# Shaping a minibinder for a DUF305 protein

A lone tryptophan is the only aromatic residue in a helical site on the target, a DUF305 domain-containing protein from Sphingomonadales. The rest of the site mixes charged, polar and aliphatic side chains.

Target sequence: MQHAKDAIHGANPAHDKTSMVMPSTGDPDTDFLRGMIPHHEGAVEMARAEIANGTDPKIREMAEEVIRTQQAEITTMRAWLAERRAARKGS

Starting minibinder, 87 residues: SVEGVSLSGEIGNFIFDASLLRKEGDIWTVYVGYAYLKDGKIRALGQMTIEVPDAETAEEMRRRIRAALEEAAPELAARIERELRAR

Computed backbone of the complex, before any changes:
Amino acid sequence: MQHAKDAIHGANPAHDKTSMVMPSTGDPDTDFLRGMIPHHEGAVEMARAEIANGTDPKIREMAEEVIRTQQAEITTMRAWLAERRAARKGS
Amino acid sequence: SVEGVSLSGEIGNFIFDASLLRKEGDIWTVYVGYAYLKDGKIRALGQMTIEVPDAETAEEMRRRIRAALEEAAPELAARIERELRAR
């Protein structure tokens, strides 16, 4: 559903259901990964914009932490998708 | 301006995701997440930073980041392989 970061922004996106859930293939793990990657990419993009334009050092430091944590998670999720795809092909 | 540049891709058996983090002088600290995959399986996950000279365009910045990662990847892969064999 929504992350705490979305709540911080005050958005209530009844909203964002389709952007977090892609059409299913019947594998909820794959569906989760496919939906979460673009969600995290959006958070990282917001953080990069803060680093580029922000002036408050505390907020900039938080944006750097967002990049460090969520970019690592994106890499992990992409790797999990690659691993699952290879397993389906019987490699 | 190159602020906000990122790069995602594959180099050899690695998946990499890199973002500019901060600049001091003419040098960017770049945060990099990586996964090493072999035979369709994740063998290692990790993160690192690299330092890359500032560039005038986003395209040139991406090329410099990729070049640095291509240079680092063989030794990183060798280190991962040694750790796997030691287990």
């Amino acid at each position: 559903m929504q992350h705490a970061k979305d709540a911080i922004h005050g958005a209530n996106p009844a909203h964002d259901k389709t952007s977090m859930v892609m059409p299913s293939t019947g594998d909820p793990d794959t569906d989760f990964l496919r939906g979460m990657i673009p969600h995290h990419e959006g958070a990282v993009e917001m953080a990069r914009a803060e680093i580029a334009n922000g002036t408050d050092p505390k907020i900039r430091e938080m944006a750097e932490e967002v990049i460090r944590t969520q970019q690592a998670e994106i890499t992990t999720m992409r790797a999990w998708l690659a691993e699952r795809r290879a397993a389906r092909k019987g490699s | 301006s190159v602020e906000g540049v990122s790069l995602s891709g594959e180099i050899g058996n690695f998946i990499f995701d890199a973002s500019l983090l901060r600049k001091e002088g003419d040098i960017w600290t770049v945060y990099v997440g990586y996964a090493y995959l072999k035979d369709g399986k994740i063998r290692a996950l990790g993160q690192m930073t690299i330092e890359v000279p500032d560039a005038e365009t986003a395209e040139e910045m991406r090329r410099r980041i990729r070049a640095a990662l291509e240079e680092a990847a063989p030794e990183l892969a060798a280190r991962i392989e040694r750790e796997l064999r030691a287990r």

Every structure and binding effect here is computed, not measured. Mutations are always in the binder, and each variant is built from and compared with the working design, the best so far.

1. What follows from serine in place of both Gly9 (strand 1) and Ala18 (strand 2)? The variant ranks about the same. The model cannot place the starting design reliably on the target, and the added hydroxyls do not change that. The start remains the working design.

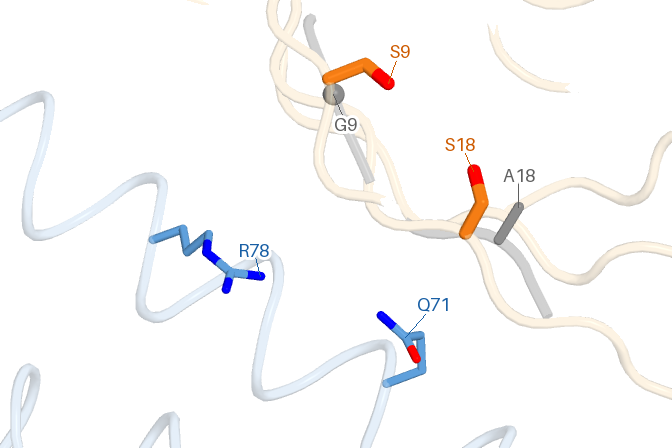
Serine in place of Gly9 and Ala18, with old side chains gray, new ones orange, and target Gln71 and Arg78 blue. Each close-up shows one of several predicted models, with close polar atoms joined by dashes; some don't hold up in repeat predictions, and the text doesn't count them.

2. What about aspartate in place of loop residue Glu3, with phenylalanine in place of Tyr31 (strand 3)? This variant comes out ahead in the prediction and becomes the working design. A defined pose appears, with Asp3 against target Ala52 and Phe31 against target Ile67, Arg68 and Ala72. Losing the hydroxyl may suit a surface rich in hydrocarbon, but either mutation could be responsible.

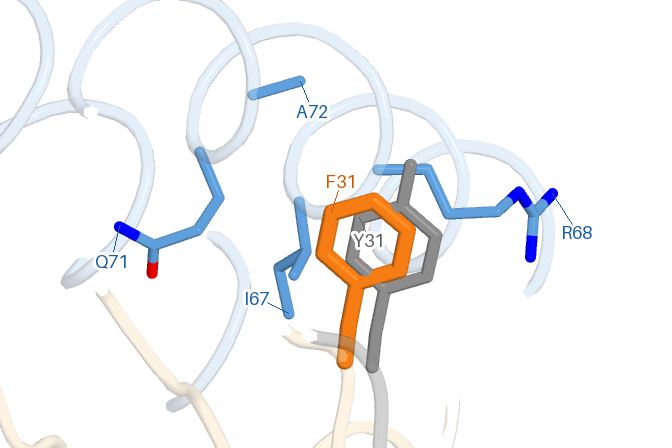
Phenylalanine in place of Tyr31, with target Ile67, Arg68, Gln71 and Ala72.

3. How does glutamate fare in place of Asp17 (strand 2)? It ranks far lower and is dropped. Aspartate rests against target Gln71, hydrogen-bonds to Thr75 and forms a salt bridge with Arg78, whereas glutamate leaves no dependable pose. The charge is unchanged, so the extra methylene probably misplaces the carboxylate.

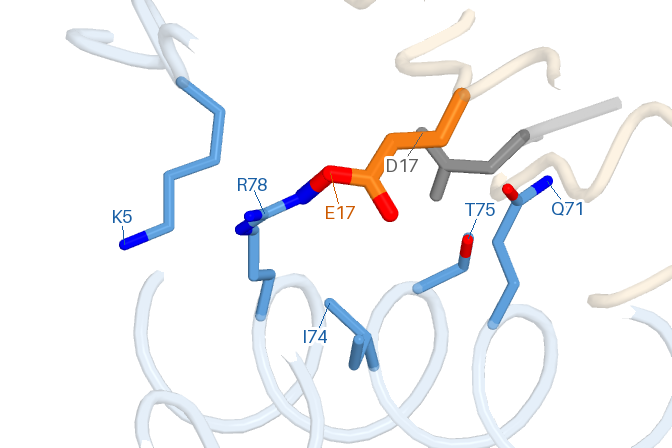
Glutamate in place of Asp17, with target Gln71, Thr75 and Arg78.

4. What does threonine do in place of Ser19 (strand 2)? The prediction is about level, so serine stays. Threonine keeps the hydrogen bond to target Arg48, gives up the one to Gln71, and shifts its packing from Arg48 to Gln71. Either small hydroxyl side chain seems acceptable.

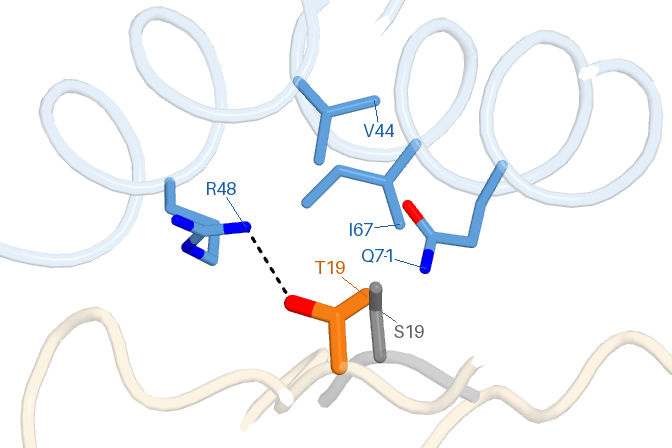
Threonine in place of Ser19, with target Arg48 and Gln71.

5. What happens with serine in place of Asp17 and asparagine in place of Leu45 (strand 4)? By the model, the variant is far less likely to bind, and it is discarded. No reliable pose remains. Serine cannot supply the salt bridge to target Arg78, and asparagine may be a poor substitute for leucine against target Thr76, though the effects cannot be separated.

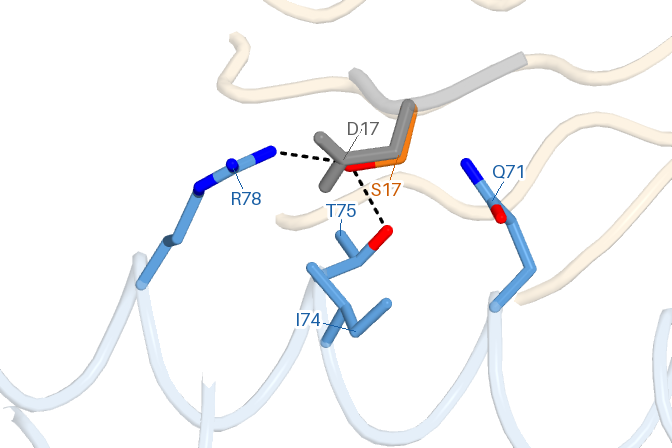
Serine in place of Asp17, with target Gln71, Thr75 and Arg78.

6. How do alanine in place of Ser8 (strand 1), phenylalanine in place of Asp17 and aspartate in place of Ser19 fare together? They come out far behind, and none is kept. The binder's placement becomes uncertain. Ser8 only grazes target Arg78, so the likelier cause is disruption of the polar links from Asp17 and Ser19 to target Arg48, Gln71, Thr75 and Arg78.

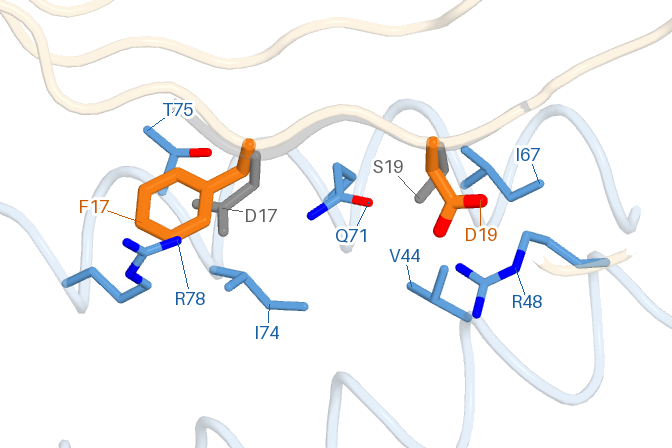
Phenylalanine in place of Asp17 and aspartate in place of Ser19, overlaid on the earlier pose with target Arg48, Gln71, Thr75 and Arg78.

7. What of glutamate in place of Ser6 (strand 1) and asparagine in place of Leu21 (strand 2)? The pair ranks lower and is set aside. In the working design, Ser6 lies against target Arg48, and Leu21 against target Glu64 and Ile67. The variant has no settled pose, perhaps partly because an amide covers isoleucine less well than leucine does.

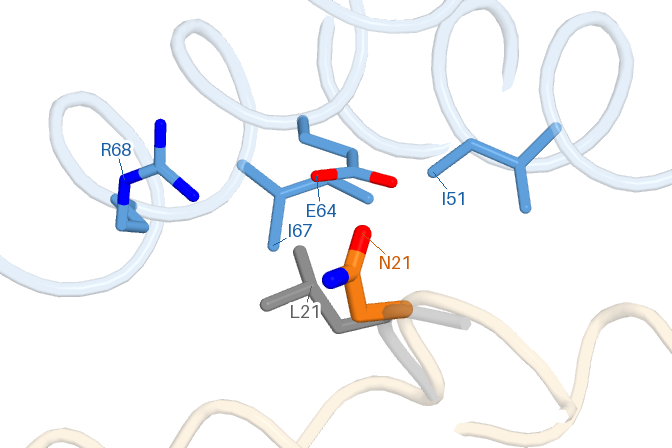
Asparagine in place of Leu21, overlaid on the earlier pose with target Glu64 and Ile67.

8. What results from asparagine in place of both Gly4 (loop) and Gly33 (strand 3), plus arginine in place of neighbouring Tyr34? The variant falls far behind in the prediction and is dropped. The original residues make only glancing contact, Gly4 with target Arg48 and the others with target Thr75, so lost contacts hardly explain why the pose dissolves. Crowding at position 33 is one possibility.

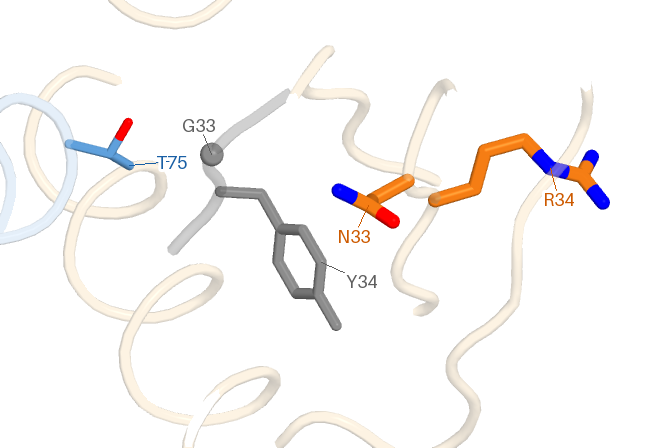
Asparagine in place of Gly33 and arginine in place of Tyr34, overlaid on the earlier pose with target Thr75.

9. What results from asparagine in place of Gly4, tyrosine in place of Phe16 (strand 2) and glutamine in place of Met61 (helix 1)? The variant ranks higher, and all three mutations are carried forward. Asn4 now leans on target Arg48 and hydrogen-bonds to it. Position 16 trades a backbone hydrogen bond to target Arg78 for faint contact with Thr75 and Arg78, while position 61 has no lasting contact either way. Asn4 is a plausible contributor, but it is never tested alone.

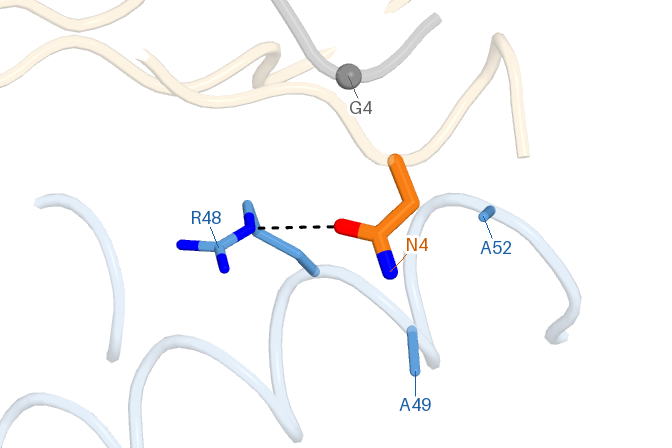
Asparagine in place of Gly4, with target Arg48, Ala49 and Ala52.

10. How does the design respond to aspartate in place of Asn4, isoleucine in place of loop residue Val5 and proline in place of Asp17? Binding becomes far less likely, by the model, and the variant is rejected. No clear pose survives. Val5 only brushes target Arg48, but Asn4 hydrogen-bonds to it. Proline lacks both a carboxylate and a backbone NH, so it may distort the strand and undo Asp17's bonds to target Gln71, Thr75 and Arg78.

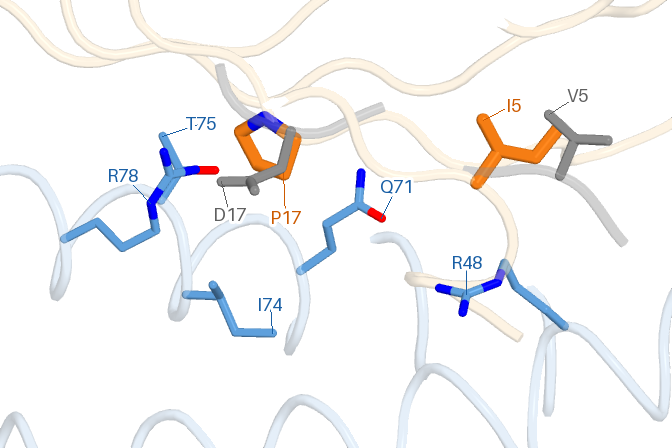
Proline in place of Asp17 and isoleucine in place of Val5, overlaid on the earlier pose with target Arg48, Gln71, Thr75 and Arg78.

11. What does serine do in place of Gly33? It comes out far ahead in the prediction and joins the working design. Glycine scarcely reaches target Gln71 and Thr75. Serine hydrogen-bonds to both, including the Gln71 backbone, and nestles against Ala72 and Thr75. Elsewhere, binder Ser19 gains a backbone hydrogen bond to Gln71, and binder Phe31 loses its packing against Ala72. The hydroxyl appears to fill a small polar gap.

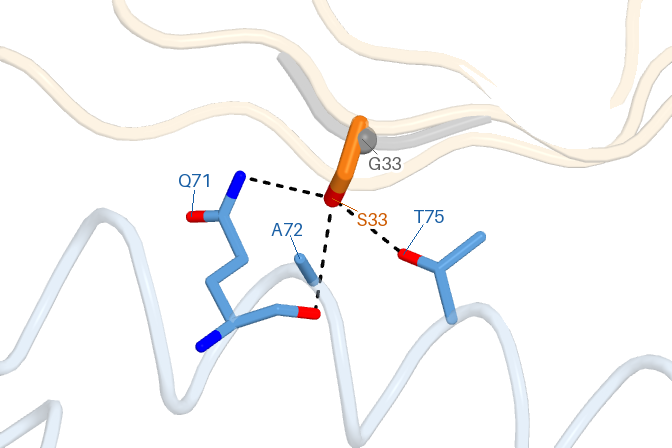
Serine in place of Gly33, with target Gln71, Ala72 and Thr75.

12. What about lysine in place of Arg22 (strand 2) and asparagine in place of loop residue Gly40? The ranking hardly moves, and neither is adopted. Lysine loses the salt bridge to target Glu64, but also the close approach to positively charged target Arg68. Asn40 and binder Trp28 gain packing against target Ala86 and Ile51, respectively. Gains and losses may cancel.

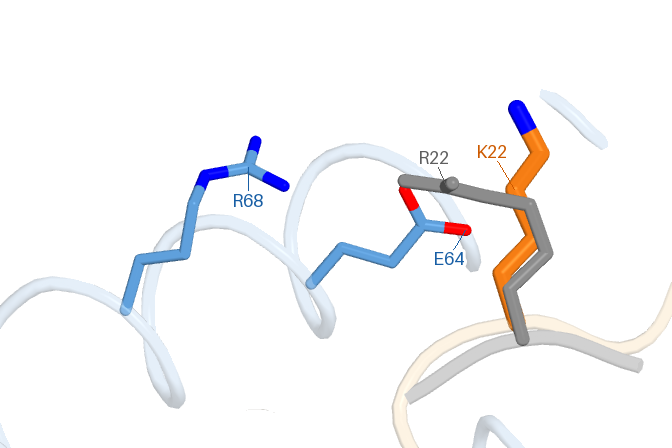
Lysine in place of Arg22, with target Glu64 and Arg68.

13. How does alanine fare in place of Lys41 (strand 4)? The prediction is essentially unchanged, and lysine stays. Both residues merely skim target Glu83, which suggests that this positive charge contributes little.

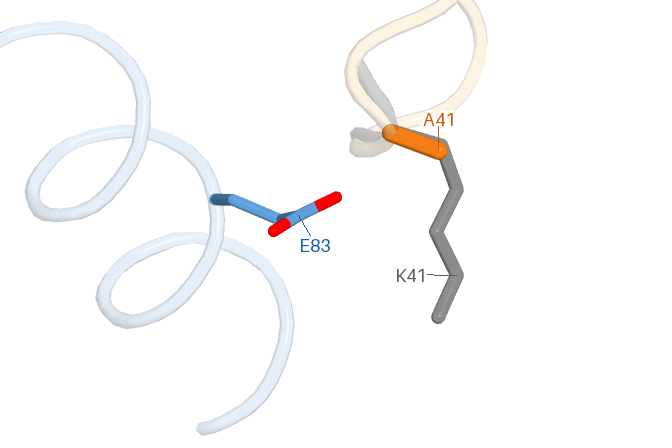
Alanine in place of Lys41, with target Glu83.

14. What follows from phenylalanine in place of Leu21, aspartate in place of Phe31 and serine in place of Leu45? The variant ranks far lower and is not kept. Phe21 retains leucine's contacts and adds target Arg68. Asp31 adds a hydrogen bond to target Gln71 but loses the ring's packing, and Ser45 lets go of target Thr76. Binder Ser33 also loses its bonds to Thr75 and the Gln71 backbone. These losses apparently outweigh the gains, which include new hydrogen bonds from binder Gly9 and Gln47.

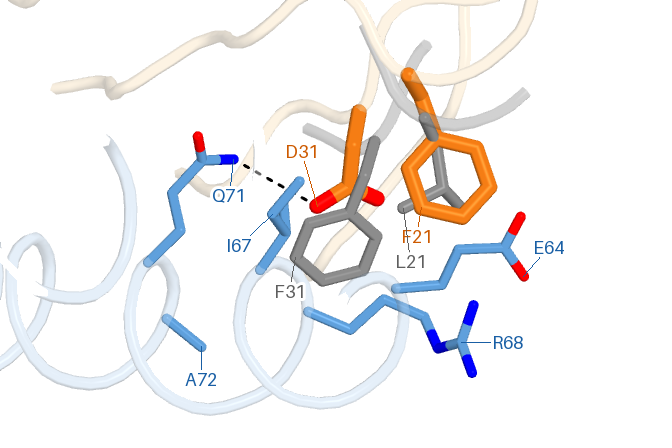
Phenylalanine in place of Leu21 and aspartate in place of Phe31, with target Glu64, Ile67, Arg68 and Gln71.

15. What happens with glutamate in place of Ala18, tyrosine in place of Ser33 and alanine in place of Ile42 (strand 4)? The variant lands far behind and is discarded. The model no longer finds a convincing pose. Ala18 has only marginal contact with target Gln71, but tyrosine is probably too large for serine's niche, and alanine is unlikely to match isoleucine's reach across target Ala79, Trp80 and Glu83. Any of the three could contribute.

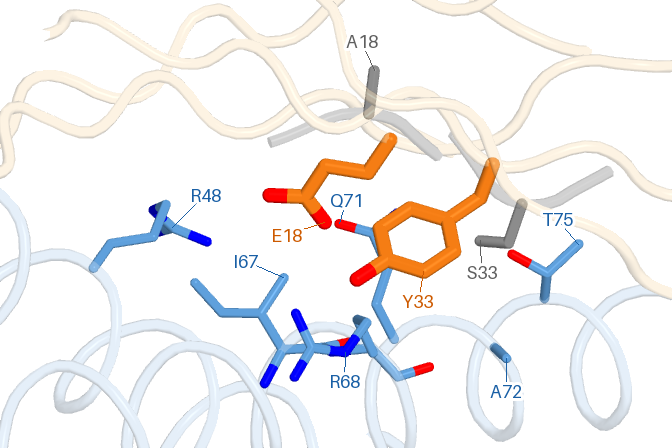
Tyrosine in place of Ser33 and glutamate in place of Ala18, overlaid on the earlier pose with target Gln71, Ala72 and Thr75.

16. What does threonine do in place of Phe31? The model finds it less likely to bind, so phenylalanine stays. The backbone hydrogen bond to target Gln71 persists, but packing against Ile67, Arg68 and Gln71 disappears. Binder Ser33 loses its bonds to Thr75 and the Gln71 backbone, although it and binder Gln47 find new contacts. This single mutation suggests that the ring both covers the helix and helps position Ser33.

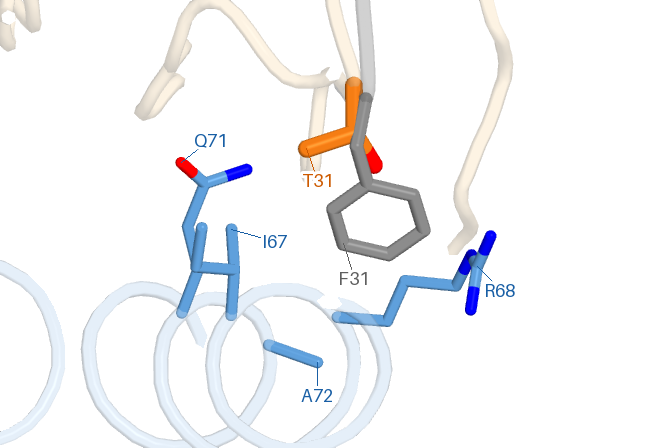
Threonine in place of Phe31, with target Ile67, Arg68, Gln71 and Ala72.

17. What comes of aspartate in place of Phe31, with tyrosine in place of both Leu37 (strand 3) and Ile42? This combination ranks far lower and is dropped. Asp31 still meets target Ile67 and Arg68 and bonds to Gln71, but its charge may be costly beside hydrocarbon. Tyr37 loses leucine's faint contacts, Tyr42 no longer rests on target Trp80, and binder Ser33 exchanges its bonds to Gln71 and Thr75 for one to the target's Ala72 backbone. The blame cannot be divided.

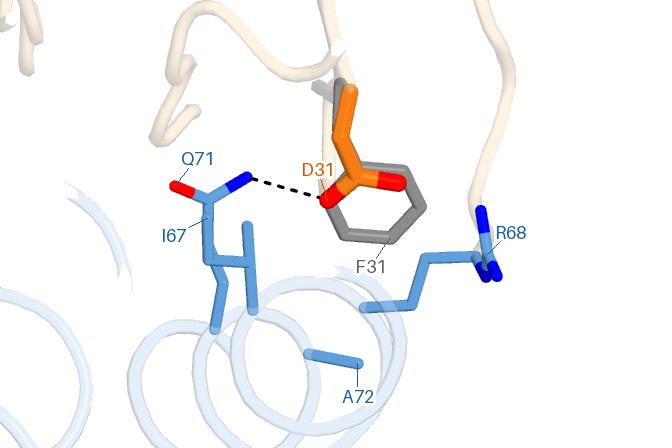
Aspartate in place of Phe31, with target Ile67, Arg68, Gln71 and Ala72.

The best design overall is variant 11, which carries Asp3, Asn4, Tyr16, Phe31, Ser33 and Gln61. It ranks far higher than the start, and its interface is predicted with confidence.

Final sequence: SVDNVSLSGEIGNFIYDASLLRKEGDIWTVFVSYAYLKDGKIRALGQMTIEVPDAETAEEQRRRIRAALEEAAPELAARIERELRAR

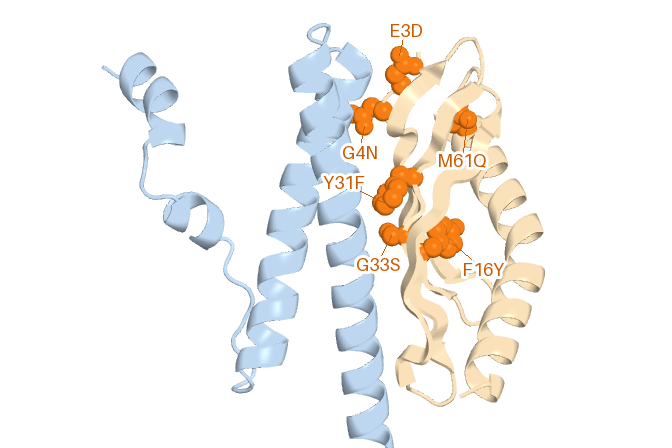
The whole final complex, with the target pale blue, the binder pale orange, and side chains that differ from the start as orange spheres.

The predictions favor a binder whose strands lay short polar side chains against target Gln71, Thr75 and Arg78. The clearest preferences are aspartate at binder position 17 and serine at 33, while position 19 accepts serine or threonine.

Around this polar centre they favor hydrophobic packing, notably binder Phe31 against target Ile67 and Arg68. With support only from combined mutations, they also favor Leu21 against target Ile67, Ile42 against target Trp80, Leu45 against target Thr76, and a hydrogen bond from Asn4 to target Arg48. Binder positions 22, 40 and 41 tolerate the mutations tried.

The predictions argue against lengthening Asp17, even with its charge intact, and against trading Phe31 for a small polar residue. Less directly, they also discourage removing the carboxylate at 17, adding bulk at 33 and making the flanking leucines polar.